A phenylalanine on a surface loop, flanked by polar side chains, marked the site on the target, deoxyribonuclease I from Enterococcus. The binder was a 70-residue minibinder. Every structure, and every verdict on whether an edit helped or hurt binding, was computed rather than measured.

Target sequence: MQERTIKEIYQRLLFHQGPSGWWPANSKVEILLGAILVQNTNWQNAARSLENLKVATDFTPKRLCQLSQGEIRDLIRPSGFYQNKSRGIKELLVFLDNWDFNYGKIADYYGENLRKVLLQLHGIGEETADVLLLYVFDQVVFVADTYARRLFANLGMNSQTYRQLANQIDLVEFTLTEAQDFHGQIDEFGKEWLRGKDRFGESFLADILLIGKKEDHE

Starting binder: SPFDLYYLNFHFLGIDPDDPDKLAVQFDYIDEDGDEKVVQLTVPNDNGGGEELTEKQEDEAQRKFEEAIQ

Predicted complex (target, then binder):
């Protein structure tokens, strides 16, 4: 077993997998809509909803904000849970419109309180809030999603909930670009090695533990 | 806790043909072995619906799905 820092683990992921390209979108508006739409569904369904929204609005803030919640609901039906998602999308759009979609001003104004503000929006949980912070508001944060929790359990961490893992991971010395890529790297690694059956022991990380951690379940 | 990327599809099936007080939904997902699975669930038909779910019914469907795949 070889002990590695979080940054060294990221560097191994990048070396073996190449740049992740996450989040694959043409604008922050597309990212924030996609982050809500992908909840409890697959990427293909979210992509269909995004295409409907693009045809209706070209993803412009003005046209998006002119949509009623009911119009959003009808456009996003392919993603399922469209009552909750349409309310969440409408609330987020109203919030952003109050700031003229100036993501930098929002981040500067709220500072450390921005996460709490996002969590108050309907249907926005911890993972979605951190995705928005990372990709839309340009904050270096760790997204402790299911693949991250499975990866770090294999790396010797005893963290089973979003909050438990998120509280233990600090992205010291990560740039914004690296933090975004790390999220994408974990997703790509998870799809190959951790989706369904745990195949971590067959992976290029199989002999690695996070530095200062020991296997506690033995 | 939010669902992750292995969730494949959600279907609203309408009123349960065996119980008009229930609405039926289906989740298609990939289990821990990589196998495609289906689970069908019901939620209360509290609002005389049959064309779409309410927010409450969506929340209940999600909760039941999470419990069913635990």
């Amino acid at each position: 077993m070889q002990e590695r820092t979080i940054k060294e683990i990221y560097q191994r992921l990048l070396f073996h997998q190449g740049p992740s390209g996450w989040w694959p979108a043409n604008s922050k508006v597309e990212i924030l809509l996609g982050a809500i739409l992908v909840q409890n569904t697959n990427w293909q369904n979210a992509a269909r909803s995004l295409e409907n929204l693009k045809v209706a609005t070209d993803f412009t803030p003005k046209r998006l904000c002119q949509l009623s919640q009911g119009e959003i609901r009808d456009l996003i039906r392919p993603s399922g849970f469209y009552q909750n998602k349409s309310r969440g999308i409408k609330e987020l759009l109203v919030f952003l419109d109050n700031w003229d979609f100036n993501y930098g001003k929002i981040a500067d104004y709220y500072g450390e309180n921005l996460r709490k503000v996002l969590l108050q929006l309907h249907g926005i949980g911890e993972e979605t809030a951190d995705v928005l912070l990372l990709y839309v508001f340009d904050q270096v944060v760790f997204v402790a999603d299911t693949y991250a929790r499975r990866l770090f359990a294999n790396l010797g961490m005893n963290s089973q909930t979003y909050r438990q893992l998120a509280n233990q991971i600090d992205l010291v010395e990560f740039t914004l670009t690296e933090a975004q890529d790390f999220h994408g790297q974990i997703d790509e690694f998870g799809k190959e090695w951790l989706r369904g059956k745990d195949r971590f022991g067959e992976s290029f990380l199989a002999d690695i533990l996070l530095i200062g951690k020991k296997e506690d379940h033995e | 806790s939010p669902f992750d990327l292995y969730y494949l599809n959600f279907h609203f099936l309408g009123i349960d043909p065996d119980d008009p007080d229930k609405l039926a939904v289906q989740f298609d997902y990939i289990d821990e072995d990589g196998d495609e699975k289906v689970v069908q669930l019901t939620v209360p038909n509290d609002n005389g619906g049959g064309e779409e779910l309410t927010e409450k019914q969506e929340d209940e469907a999600q909760r039941k799905f999470e419990e069913a795949i635990q």

That phenylalanine was the target's F81, and in the starting model the binder's F10, F27, E58 and Q62 gathered around it. The binder's helix ran past target Q83, N84 and R87, while its first strand lay along target N42 and N45. This design served as the first running best.

One would expect the F3I/E58Q/D59N variant, compared with the running best, to bind more weakly. The binder's loop residue F3 had only grazed target E127, but on the helix, E58 had hydrogen-bonded to the target backbone from Y82 to N84, and D59 to N84. Amides accept hydrogen bonds less strongly than carboxylates, which may have mattered, although the variant could not be placed reliably.

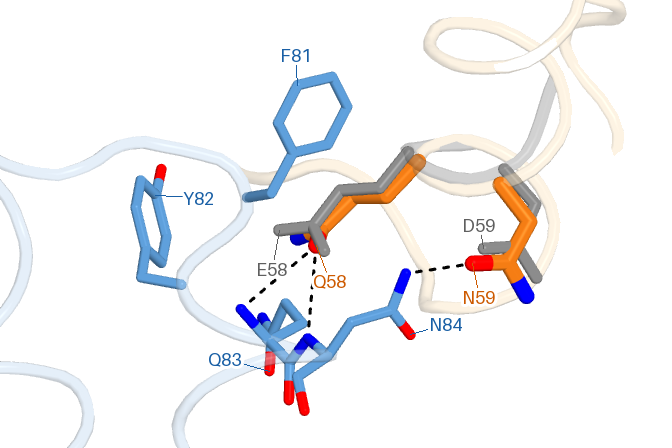
E58Q and D59N beside target F81, Y82, Q83 and N84, with old side chains gray, new ones orange and target residues blue. Here and below, any dashes link polar atoms that lie close in one sampled model; the text goes by what most predictions agree on, which may be fewer bonds.

Versus the running best, E58K/D59E was predicted to bind worse. The edits reversed one charge on the helix and lengthened its neighbour, and no dependable pose emerged. Lysine cannot accept hydrogen bonds from backbone NH groups as glutamate can, a plausible but unisolated cause.

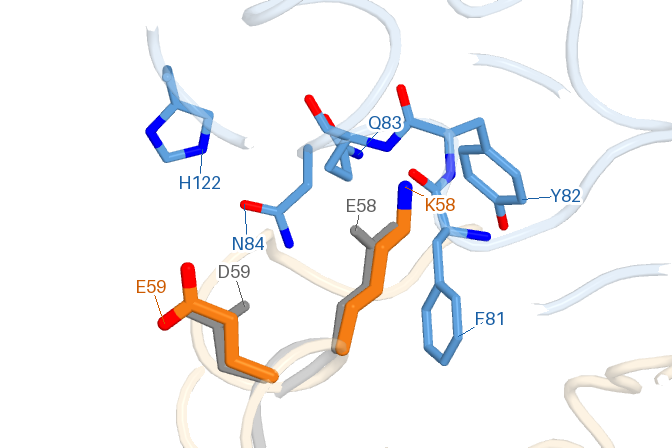
E58K and D59E, laid onto the earlier pose, near target F81 to N84 and H122.

The computed effect of Y7E/L53E/E58D on binding was negative. The binder's loop residue Y7 had rested on target N40 and T41, and L53, in another loop, had bonded to target Q83 through its backbone. Aspartate kept the charge at position 58 but shortened its reach. With the pose uncertain, no single edit could be blamed.

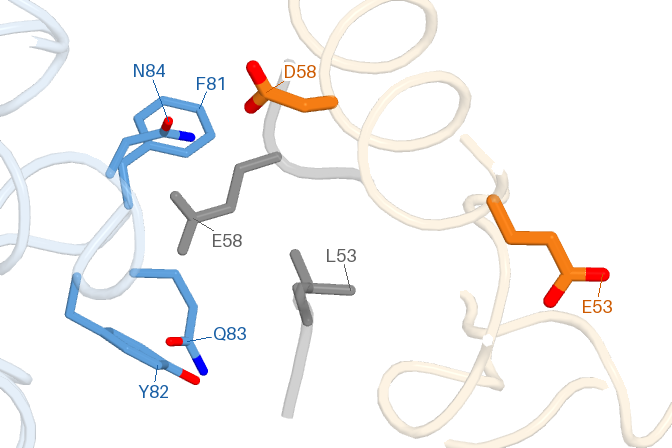
E58D and L53E, laid onto the earlier pose, with target F81 to N84.

L5P/Y6F appeared to improve predicted binding and became the running best. Neither loop residue had held a steady contact before. Now P5 lay against target Y147, and F6 against target Y147 and R150. Proline stiffens a loop and phenylalanine offers a wholly nonpolar ring, so either could have helped.

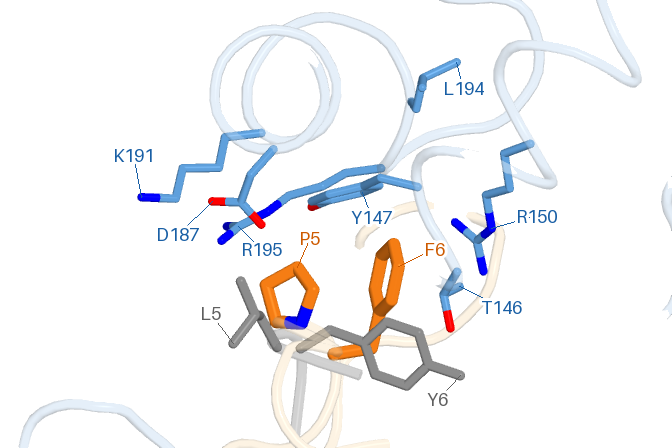
Y6F and L5P among target residues including T146, Y147, R150 and R195.

When it came to S1L/F3K/E52K, modelled binding got much worse, and the binder found no trustworthy placement. Of these loop residues, S1 had hardly met the target, F3 had by now settled against target V38 and W43, and E52 had formed a salt bridge with target R77. The lysines presumably suited neither the nonpolar patch nor the arginine.

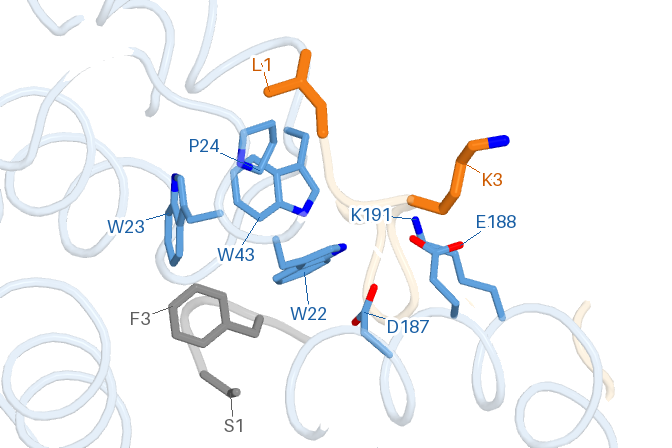
F3K and S1L, laid onto the earlier pose, near target W22, W43, D187 and K191.

The F3Y/Y7H variant would be expected to bind more weakly than the running best. Position 3 exchanged its packing against target V38 and W43 for a backbone hydrogen bond to target R150, while position 7 moved from target N40 and T41 to R195. The binder's P5 also left target Y147, and its L8 lost a backbone bond to target N42, suggesting that the whole segment had been disturbed.

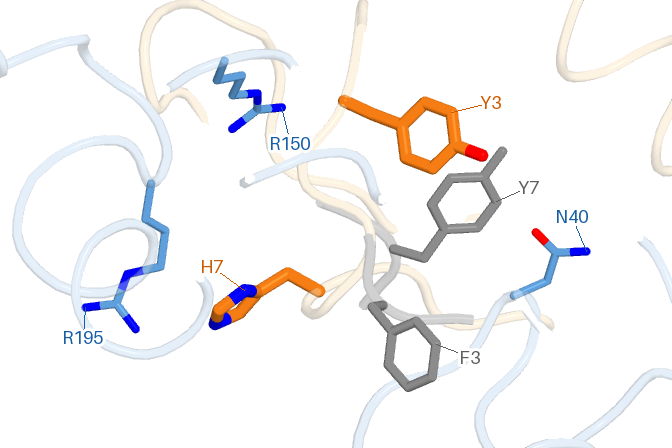
F3Y and Y7H with target N40, R150 and R195, the old binder laid onto the new pose.

Against the running best, F3M bound worse in the prediction. Methionine touched target W22 instead of V38 and W43, and the binder's E52 ended up near the like-charged target D74. This single edit suggested that a flexible nonpolar chain could not stand in for the ring.

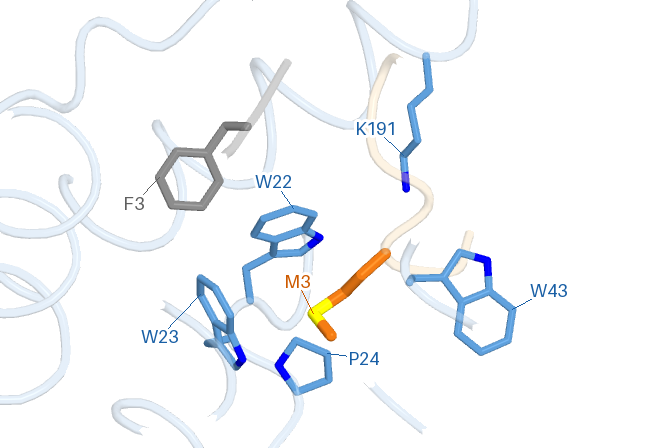
F3M near target W22, W23 and W43, the old binder laid onto the new pose.

The predicted effect of D59K was strongly negative. Aspartate had hydrogen-bonded to target N84, whereas the lysine variant had no credible pose. A long, positive side chain probably fitted poorly on a helix that passed target R87.

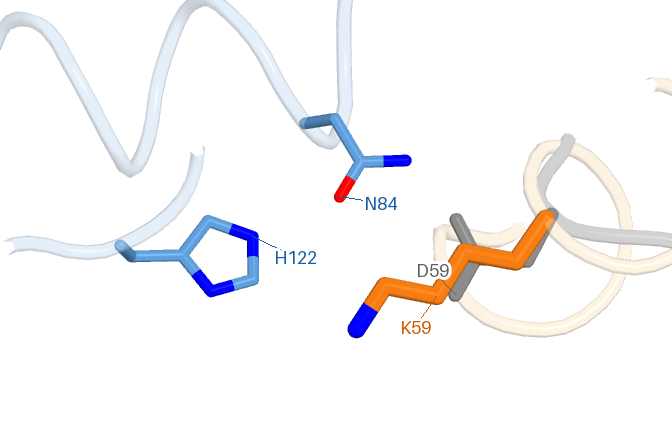
D59K with target N84 and H122.

Q62L appeared to strengthen modelled binding and was carried forward. Glutamine at this helix position had leaned on target F81, and leucine met both F81 and target N40. A nonpolar side chain likely covered the aromatic ring better, outweighing the packing lost between the binder's E52 and target Y82.

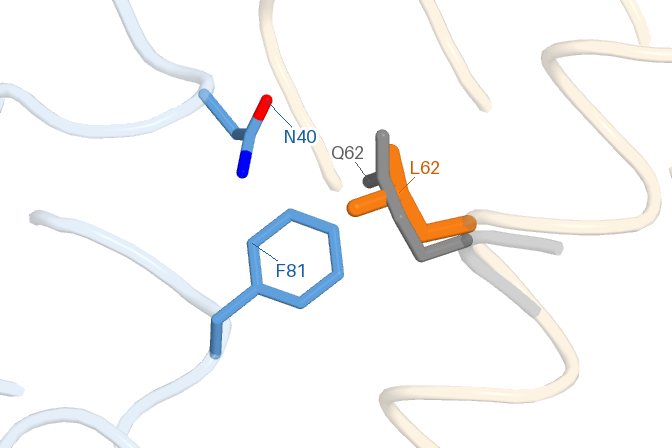
Q62L with target N40 and F81.

As for D4Y/L8Y, computed binding got far worse. The binder's loop residue D4 gave up a hydrogen bond to target Y147 and a salt bridge to target R195, its replacement resting on target R150. On the first strand, Y8 kept the backbone bond to target N42 but lost leucine's packing against target N40 and T41, perhaps because the ring was too bulky. The binder's P5 also came off target Y147.

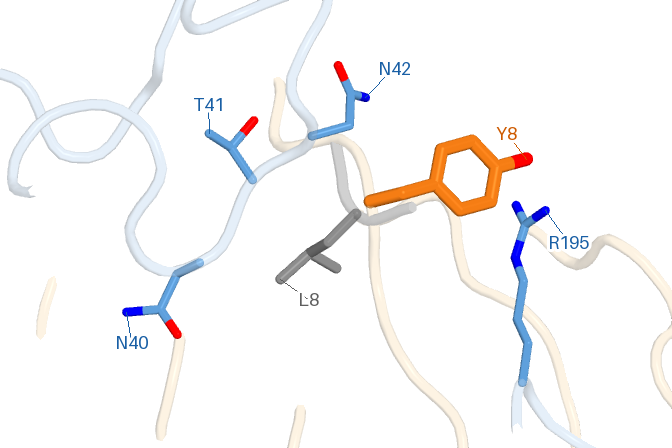
L8Y with target N40, T41, N42 and R195.

One would expect D59A to hold the target more weakly than the running best did. Alanine could not keep the hydrogen bond to target N84, and the binder's E55 and E58 each lost a bond to that residue too. New contacts with target R150 and R195 did not compensate. Position 59 thus seemed to help seat its helical neighbours.

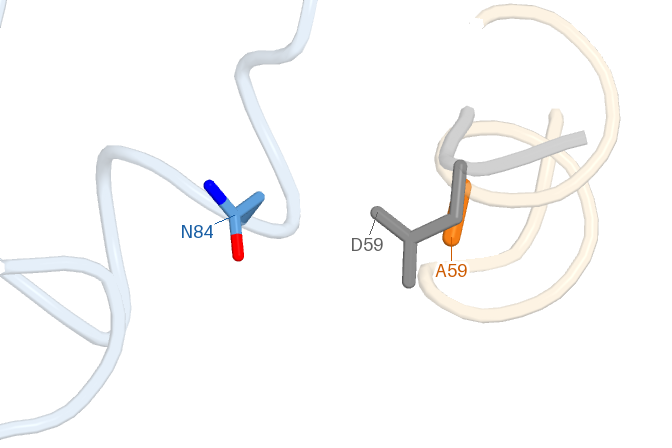
D59A with target N84.

Versus the running best, Y7R/L53N was predicted to bind far worse. The binder's Y7 had only brushed target N42 at this stage, and its L53 had reached target Q83 through the backbone alone. Those contacts did not explain so large a loss, and the variant offered no reliable pose to inspect.

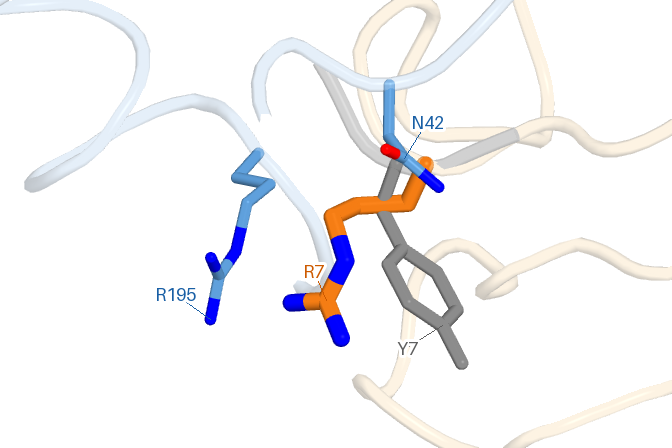
Y7R with target N42 and R195.

The modelled effect of P2F/F10S/I30E was positive, making it the running best. On the second strand, I30 had scarcely reached target R195, whereas E30 formed a salt bridge with it. The binder's F2 made no steady contact, and its S10 still touched target F81 from the first strand. Elsewhere, the binder's Y7 engaged target R195, and its P5 traded target Y147 for a backbone bond to target W43. The charge pair was an attractive explanation, but it was never tested alone.

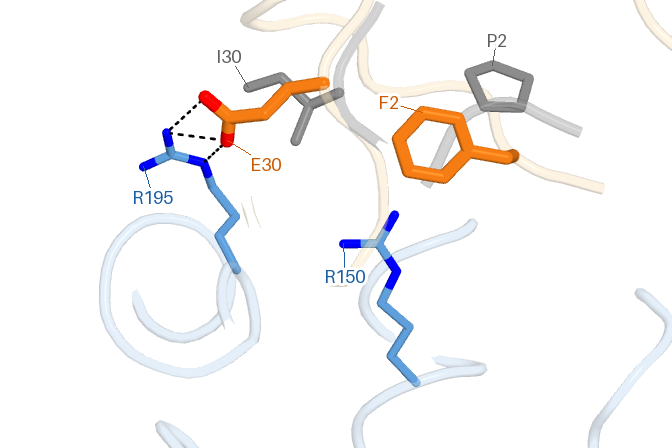
P2F and I30E with target R150 and R195, the old binder laid onto the new pose.

P5Y/F6Y/L62Q appeared to impair predicted binding severely. The binder's P5 had sat against target W43, and its F6 among target W22, W43, Y147, D187 and K191, but neither tyrosine held a steady contact. Position 62 swapped its packing for a hydrogen bond to target N40, and the pose shifted. Losing nonpolar contact in both regions probably contributed.

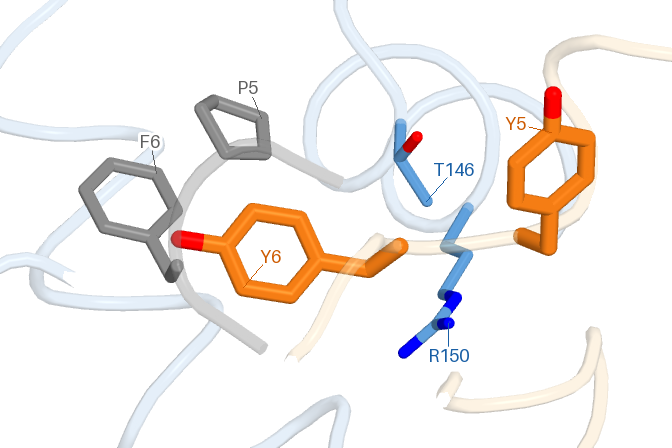
F6Y and P5Y with target T146 and R150, the old binder laid onto the new pose.

When it came to N9S, computed binding got worse. Asparagine on the first strand had hydrogen-bonded to target N45, while serine only skimmed target N42 and N45, apparently too short to make the bond. The binder's P5 also lost its backbone link to target W43.

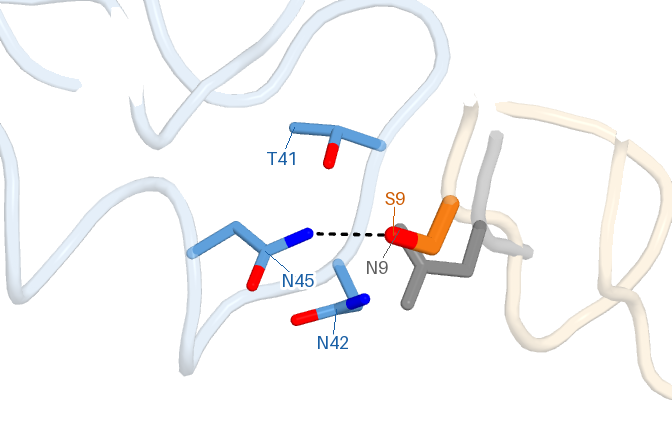
N9S with target T41, N42 and N45.

The D4Y/D59S variant would be expected to bind more tightly than the running best, and it took that place. Serine kept the hydrogen bond to target N84 that alanine had lost, suggesting that position 59 needed a small polar group more than a charge. The binder's Y4 had no steady contact where aspartate had bonded to target Y147, but its P5 now met target T146 and Y147 and its F6 reached target R195, while some other loop contacts lapsed. Neither edit could be credited alone, though the acceptance of D4Y here pointed toward L8Y in the earlier loss.

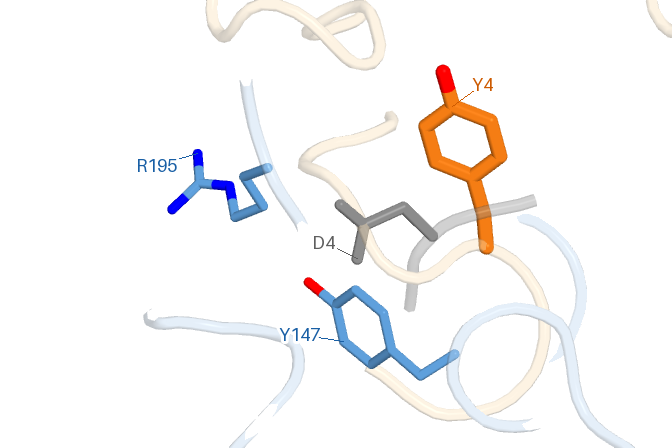
D4Y with target Y147 and R195.

Compared with the running best, L62Q bound worse in the model. Glutamine hydrogen-bonded to target N40 and lay against it, but no longer covered target F81, which the binder's S10 also left. Together with the earlier Q62L, this reversal suggested that nonpolar packing was worth more here than a hydrogen bond.

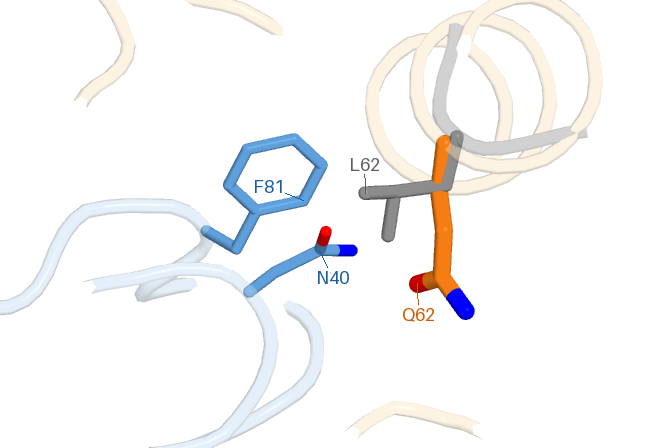
L62Q with target N40 and F81.

The best design overall was therefore the D4Y/D59S variant, which carried P2F/D4Y/L5P/Y6F/F10S/I30E/D59S/Q62L relative to the start. It was predicted to bind far better than the starting design, and its interface was modelled with confidence.

Final binder: SFFYPFYLNSHFLGIDPDDPDKLAVQFDYEDEDGDEKVVQLTVPNDNGGGEELTEKQESEALRKFEEAIQ

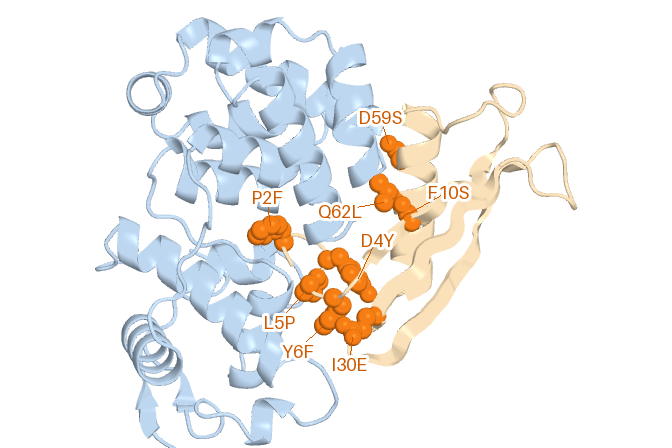
The final complex, with the target pale blue, the binder pale orange and side chains that differ from the start as orange spheres.

Around target F81, the predictions favored leucine at binder position 62, alongside F27, with serine tolerated at position 10. The binder's E58 tied the helix to the target backbone from Y82 to N84, and every variant that replaced it fared worse, though always with other edits present. Position 59 did best with a short hydrogen-bonding partner for target N84, either serine or aspartate. On the first strand, the favored residues were L8 against target N40 and N9 reaching target N45.

In the binder's opening loop, the predictions favored F3, P5 and F6, nonpolar rings whose partners varied between models but finally included target V38 and Y147. The binder's E30, E32, E52 and E55 paired with target R195, R150, R77 and R87, respectively, although none of these salt bridges was tested alone. The models argued against lysine or alanine at 59, glutamine at 62, serine at 9 and methionine at 3. On the weaker evidence of combined edits, they also argued against lysine at 3, 52 or 58, tyrosine at 3, 5, 6 or 8, and replacing the binder's Y7.